Nanobody design against an archaeal class I SAM-dependent methyltransferase

The target is a class I SAM-dependent methyltransferase from Archaea. The site is a largely helical surface with an adjoining loop, where hydrophobic side chains lie among charged, mostly acidic ones.

Target sequence: MDYDIIFNSYNSLHEEEQLKKLDLISAFLKVNKSDKLLDIGSGTGISTDFFDCFSVGIDPSFNMLRLSKGYRINAFAESLPFKDNSFDIILALTSIHNFNNVDLAIEEIKRISKTNSKIVITLLKKSPKFSSIKKKLLSNFKFKTLEEERDVIFYKI

Starting nanobody (VHH): QVQLQESGGGLVQAGGSLRLSCAASGRTGLLVNYGWFRQAPGKEREFVAAVFWESGNTYNADSVKGRFTISRDNAKNTVSLQMNSLKPEDTAVYYCAAGRRAKLSEDGYDYWGQGTQVTVSS

Predicted structure:
């Protein structure tokens, strides 16, 4: 079986799952064209490009970034290459369970977020780190939650 | 890849109603945003209404708010536009459109139908 066929089929299923989550998120995340959005763990860019505003995608995987378009930076969530108070919206879909140090990533998210920023982070329910990451998220932010098929969506808007 | 087919257009008297339908086929799993646009003779194509598939959220242009209702049917993979209290100014070709972005301008939609004529006589 051709590896490219398997890889493309896998990507299609993940893109559909991401788009379903984004559709649900759009019900409560209102975005203005003047907003600046950071997408942490952007992968192929589906989530980065979804909303109608200026956006930047961050992913540590060079191979995933090659598949995406737009403003993309190869970086880790624990060391974001941005000034303090740079973004109106922070989005991290199904990516936080892959971070090397969630505590450092949360501190970076706080640092680069503007006052009254909107933050949406989704966490895979089947992750072995689910409980520990959920605890860290809820202790650092006043999140509301919405459960969907694969993830819990944590949001502050 | 994706095909969109409109139906339900026609001639109606002012004050009347019509229901447009848009059937989507092909690889629709990557579509989120389904919209209706219209173009009157000599004018730019303009946004009418949109529905987001999973959430069911709807948006209407101010000119049709309260008169037009967009809806979706998961089982039939169709989107409908119920048009009530029709005015001669609603006369246009109506286009179904679909895309993967939360953007309501024309460039937010990747696929377009061929259009269906709606004519409202006084």
């Amino acid at each position: 079986m051709d590896y490219d066929i398997i890889f493309n089929s896998y990507n299609s299923l993940h893109e559909e799952e991401q788009l379903k989550k984004l559709d649900l998120i759009s019900a409560f995340l209102k975005v203005n064209k003047s907003d600046k959005l950071l997408d942490i763990g952007s992968g192929t860019g589906i989530s980065t490009d979804f909303f109608d505003c200026f956006s930047v995608g961050i992913d540590p995987s060079f191979n995933m970034l090659r598949l995406s378009k737009g403003y993309r930076i190869n970086a880790f969530a624990e060391s974001l290459p941005f000034k303090d108070n740079s973004f109106d919206i922070i989005l991290a879909l199904t990516s936080i369970h892959n971070f090397n140090n969630v505590d450092l990533a949360i501190e970076e998210i706080k640092r680069i977020s503007k006052t009254n920023s909107k933050i949406v982070i989704t966490l895979l329910k089947k992750s072995p780190k689910f409980s520990s990451i959920k605890k860290k998220l809820l202790s650092n932010f006043k999140f509301k939650t919405l459960e969907e098929e694969r993830d819990v969506i944590f949001y502050k808007i | 890849q994706v095909q969109l087919q409109e139906s339900g257009g026609g001639l109606v008297q002012a004050g009347g109603s019509l229901r447009l339908s848009c059937a989507a086929s092909g690889r629709t799993g990557l579509l989120v945003n389904y919209g209706w646009f219209r173009q009157a003779p000599g004018k730019e194509r303009e946004f009418v209404a949109a529905v987001f598939w999973e959430s069911g959220n709807t948006y209407n242009a101010d000119s049709v708010k309260g008169r037009f209702t967009i809806s979706r049917d998961n089982a039939k993979n169709t989107v409908s536009l119920q048009m009530n209290s029709l005015k001669p100014e609603d006369t246009a070709v109506y286009y179904c459109a679909a895309g993967r972005r939360a953007k309501l301008s024309e460039d937010g939609y990747d696929y377009w139908g061929q259009g269906t004529q709606v004519t409202v006589s006084s």

However plausible, the structures and binding effects described here are predictions, not measurements. Numbering is sequential along each chain, with no antibody scheme.

Initially, the binder's CDR1 rests against target Leu19, its CDR2 hydrogen-bonds to target Asp23, and its CDR3 runs along target Asp49 to Asp52. Each candidate is made from and compared with the working design, the best so far.

The first candidate, F52Y in CDR2 with K103R in CDR3, is far inferior by the score. Binder Phe52 originally lies against target Ser26, and binder Lys103 forms a salt bridge with target Asp52. Both substitutions are conservative, yet the candidate cannot be placed reliably, so the cause is unclear.

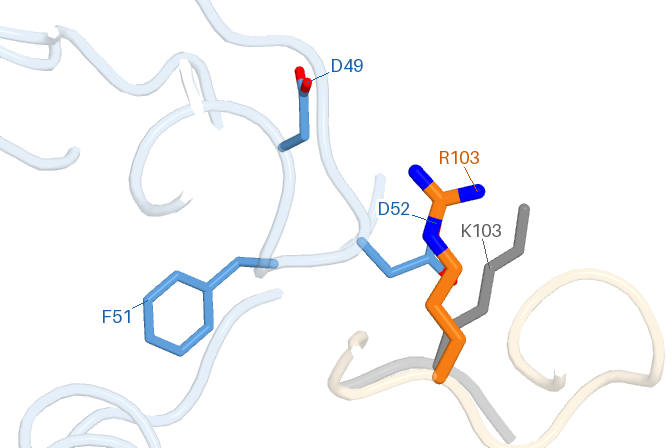
K103R near target Asp49, Phe51 and Asp52, with the old side chain gray, the new one orange and target residues blue. Throughout, dashed lines are the polar contacts of just the one model drawn; the text counts only contacts that most of the models share.

F52L with W53Y, both in CDR2, is predicted to impair binding. Tyr53 keeps the backbone hydrogen bond to target Asp23, but the smaller Leu52 only grazes target Asp23 and Ser26. Looser packing may contribute, as may the loss of binder Arg101's hydrogen bond to the backbone of target Asp49.

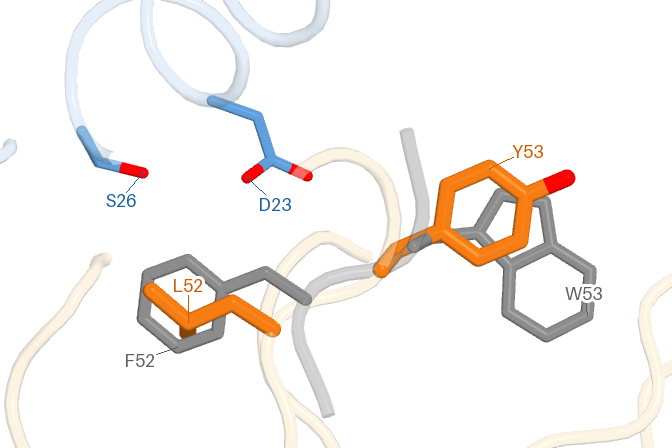
F52L and W53Y beside target Asp23 and Ser26.

In CDR3, R101Y with A102E is predicted to be severely damaging. Binder Arg101 and Ala102 had hydrogen-bonded to the target backbone at Asp49 and Phe50, respectively. No dependable complex emerges, though a glutamate plausibly suits this acidic neighborhood poorly.

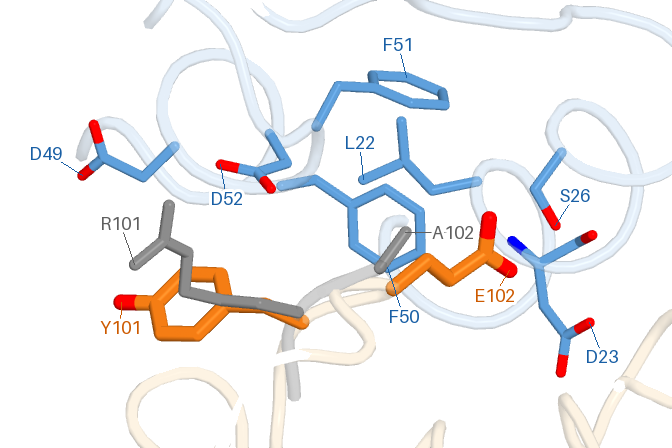
R101Y and A102E, overlaid on the earlier pose, near target Asp49, Phe50 and Asp52.

Combining F52Y and E54D gives a far inferior candidate by the score. Binder Glu54 had touched target Asp23 and Leu24, and aspartate has less reach. The new binding mode is uncertain. F52Y has now appeared in two large setbacks, but never alone.

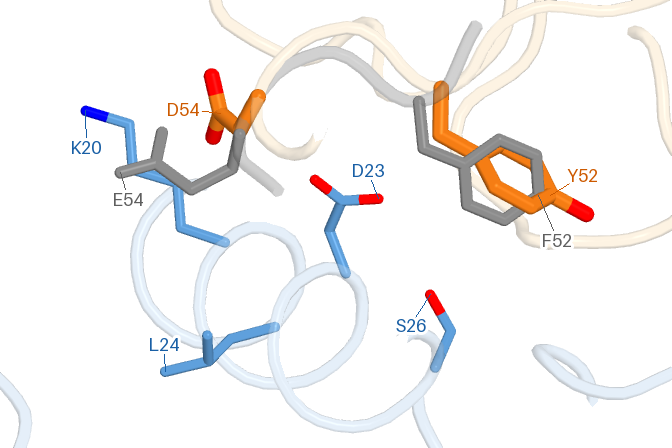
F52Y and E54D with target Asp23, Leu24 and Ser26.

E54R with R101Q is predicted to be damaging. Arg54 gains a salt bridge to target Asp23 but sits near the like charge of target Lys20, and binder Trp53 and Ser55 lose their hydrogen bonds to that aspartate. Gln101 also gives up the bond to target Asp49. The salt bridge apparently cannot repay these costs.

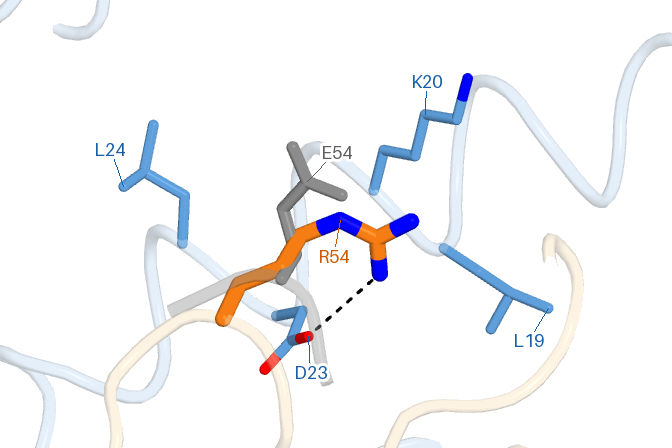
E54R among target Lys20, Asp23 and Leu24.

By the score, E54A with S55Y is inferior. Binder Ser55 had hydrogen-bonded to target Asp23 through backbone and side chain, whereas Tyr55 leans on target Leu24 and Ala27. Ala54 keeps its backbone bond, but neighboring Trp53 loses its own. Bulk seems a poor exchange for this polar network.

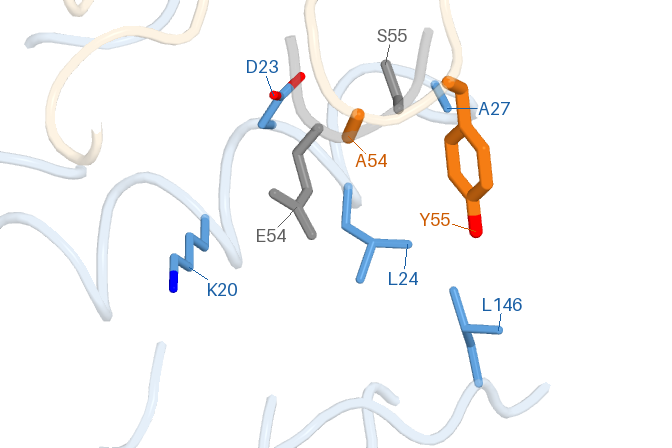
E54A and S55Y near target Asp23, Leu24 and Ala27.

V32N in CDR1, together with E54K, is predicted to impair binding greatly. Binder Val32 had nestled against target Leu19, Asp23 and Phe50. The modelled placement is unreliable, but asparagine would bring polarity to a mostly hydrophobic spot, and lysine would put positive charge near target Lys20.

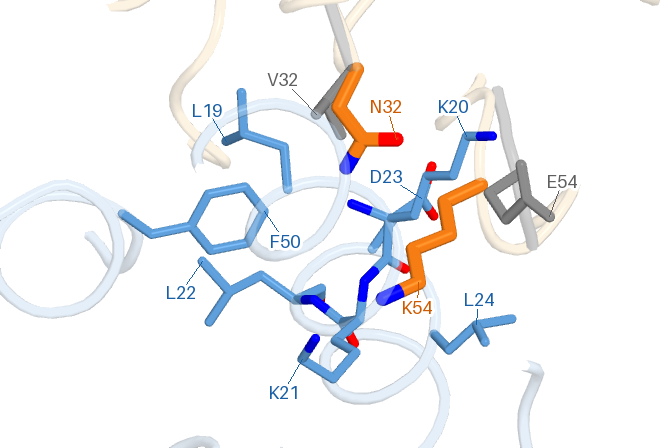
V32N and E54K, overlaid on the earlier pose, with target Leu19, Lys20, Asp23 and Phe50.

R100W with R101H, in CDR3, is predicted to improve binding. Binder Arg100 had touched only target Leu19, while Trp100 spreads across target Leu19, Ile46, Asp49 and Phe50. His101 loses the hydrogen bond to target Asp49 and makes little contact. The broad indole covering hydrophobic surface is therefore the likelier cause, although it is not tested alone. Both substitutions enter the working design.

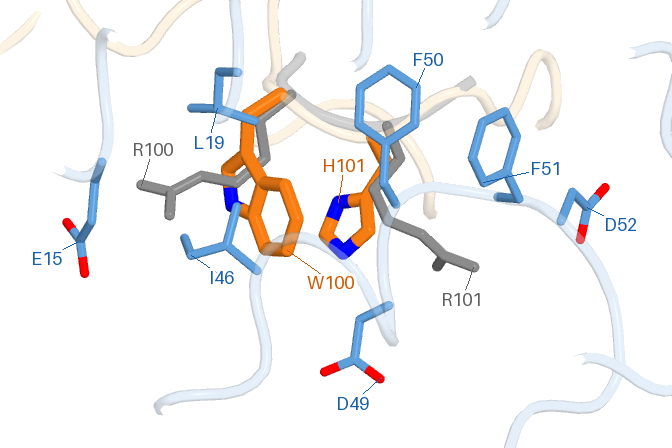
R100W and R101H with target Leu19, Ile46, Asp49 and Phe50.

V32Q with A102K is far inferior by the score. Both original side chains are small, nonpolar and in contact with target Phe50. Longer polar replacements may fit badly there, though there is no trustworthy structure to confirm it.

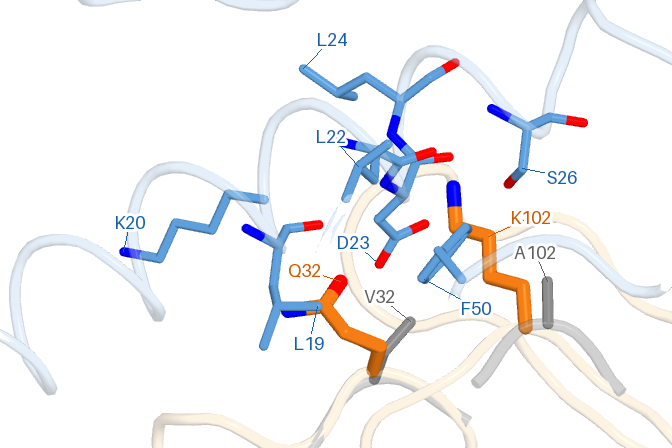
V32Q and A102K, overlaid on the earlier pose, near target Leu19, Asp23 and Phe50.

Pairing L30I in CDR1 with S55G is predicted to be highly damaging. Binder Leu30 had lain against target Glu15, Glu16 and Leu19. Isoleucine branches differently, and glycine removes the hydroxyl that bonded to target Asp23. Either could matter, as the resulting complex is too uncertain to interpret.

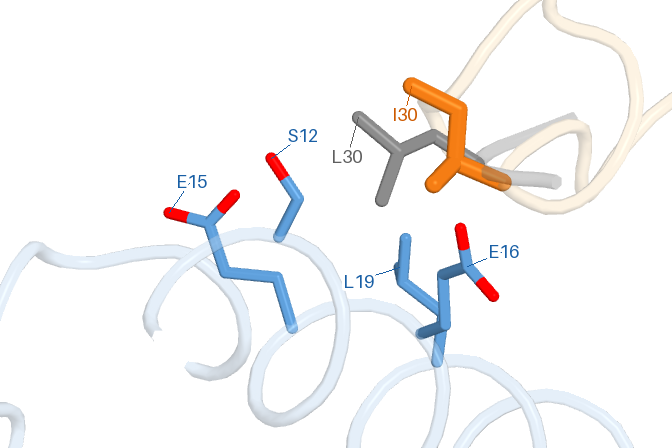
L30I, overlaid on the earlier pose, beside target Glu15, Glu16 and Leu19.

V32I with W53S is predicted to impair binding sharply. Again no convincing arrangement is found. Isoleucine may crowd the valine's place by target Leu19 and Phe50. Binder Trp53 had bonded to target Asp23 through its backbone, so the contacts do not show why its ring would matter.

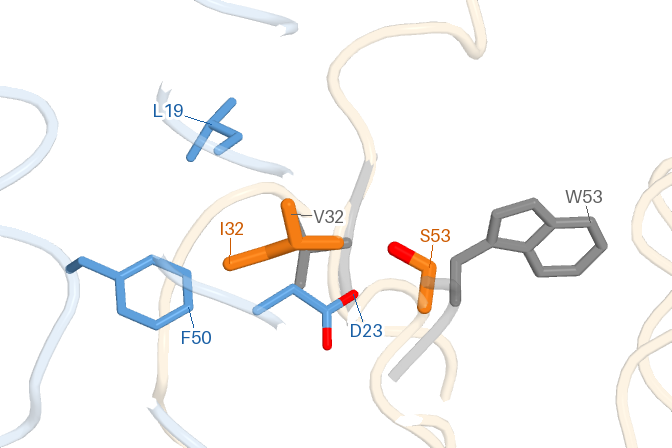
V32I and W53S, overlaid on the earlier pose, with target Leu19, Asp23 and Phe50.

The candidate carrying F52M and E54Y is superior by the score. Met52 contacts target Asp23, where phenylalanine had met target Ser26. Tyr54 keeps the backbone hydrogen bond and lies against target Lys20 and Asp23. Flexible methionine may fit better, and removing glutamate may ease repulsion from the aspartate. Both substitutions are carried forward.

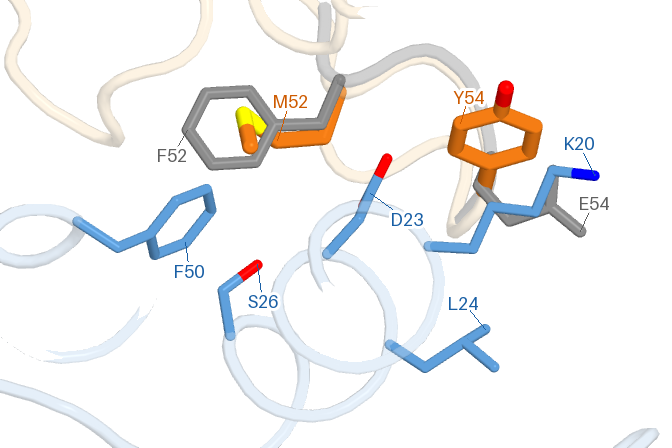
F52M and E54Y among target Lys20, Asp23, Ser26 and Phe50.

H101R with A102N is predicted to be advantageous. Histidine had simply rested on target Asp49, and the restored Arg101 regains the hydrogen bond to its backbone. Asn102 preserves alanine's packing and backbone pairing with target Phe50. The recovered bond is a plausible explanation, though asparagine may contribute. The working design takes both.

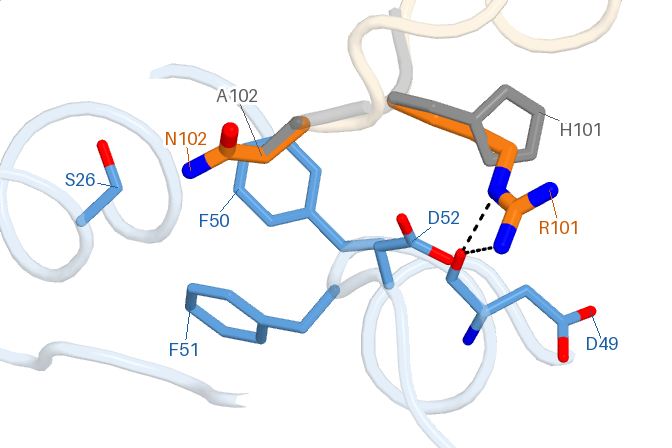
H101R and A102N beside target Asp49 and Phe50.

Y54R with S55G is inferior by the score. Arg54 again forms a salt bridge with target Asp23 while approaching target Lys20. Gly55 keeps only its backbone bond to the aspartate, binder Trp53 loses its bond, and binder Met52 loses its packing. Charge repulsion and a loosened CDR2 probably outweigh the gain.

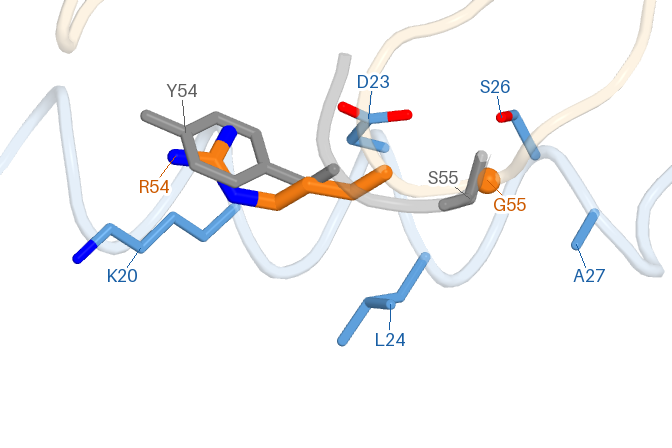
Y54R and S55G near target Lys20, Asp23 and Leu24.

Together, S55D and N102R are predicted to be very damaging. This candidate has no well-defined placement. Aspartate would set a negative charge against target Asp23, where serine had offered a hydrogen bond, and arginine may be too long for the space by target Phe50.

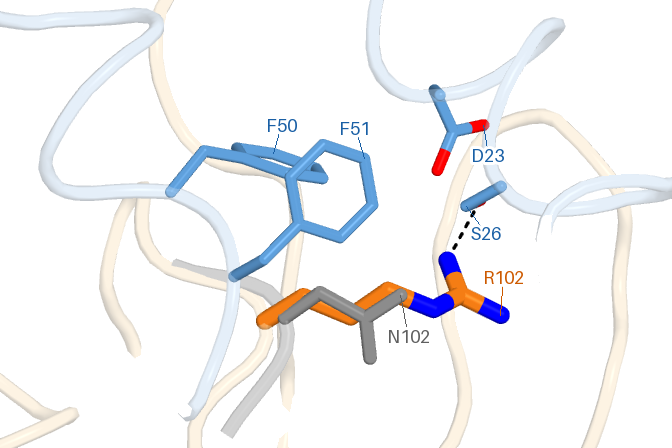
N102R with target Asp23, Ser26 and Phe50.

W53H with N57V, both in CDR2, is predicted to be tolerated, with about no change. His53 retains the backbone bond to target Asp23, and Val57 touches target Ala27 as asparagine did. These contacts seem to depend little on the original side chains. Neither substitution is adopted.

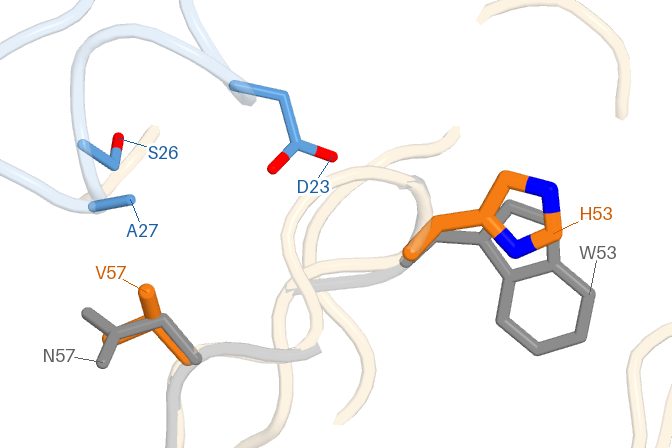
W53H and N57V beside target Asp23, Ser26 and Ala27.

The best design overall carries F52M, E54Y, R100W and A102N, with Arg101 restored. It is far superior to the start by the score, and its interface is modelled with confidence.

Final sequence: QVQLQESGGGLVQAGGSLRLSCAASGRTGLLVNYGWFRQAPGKEREFVAAVMWYSGNTYNADSVKGRFTISRDNAKNTVSLQMNSLKPEDTAVYYCAAGWRNKLSEDGYDYWGQGTQVTVSS

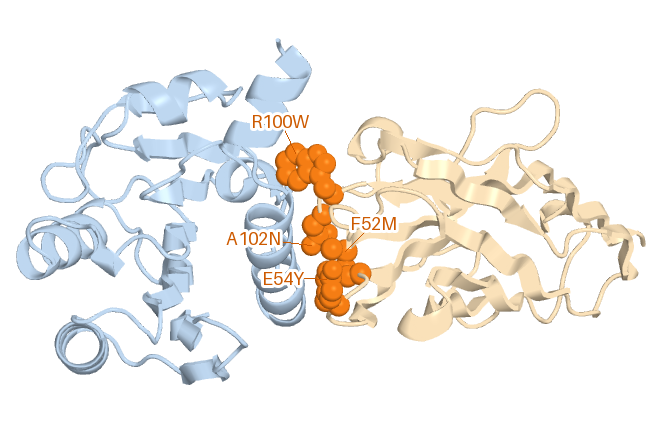
The final complex, with the target pale blue, the binder pale orange and side chains that differ from the start as orange spheres.

Because substitutions come in pairs, the preferences at single positions are inferences. The predictions favor hydrophobic cover around target Leu19, Ile46 and Phe50, supplied by binder Leu30, a compact Val32 and a large aromatic at position 100. Around target Asp23, they favor backbone hydrogen bonds from binder positions 53 to 55, with a small hydroxyl at 55, flexible methionine at 52 and an uncharged aromatic at 54. In CDR3, they favor Arg101 bonding to the backbone of target Asp49, a modest neutral residue at 102 pairing with target Phe50, and Lys103 kept beside target Asp52. Binder positions 53 and 57 allow some variation.

In the binder, the predictions argue against replacing Val32 or Ser55, tyrosine at 52, positive charge at 54 and long charged side chains at 102. They also disfavor gaining a salt bridge to target Asp23 at the expense of the hydrogen bonds around it.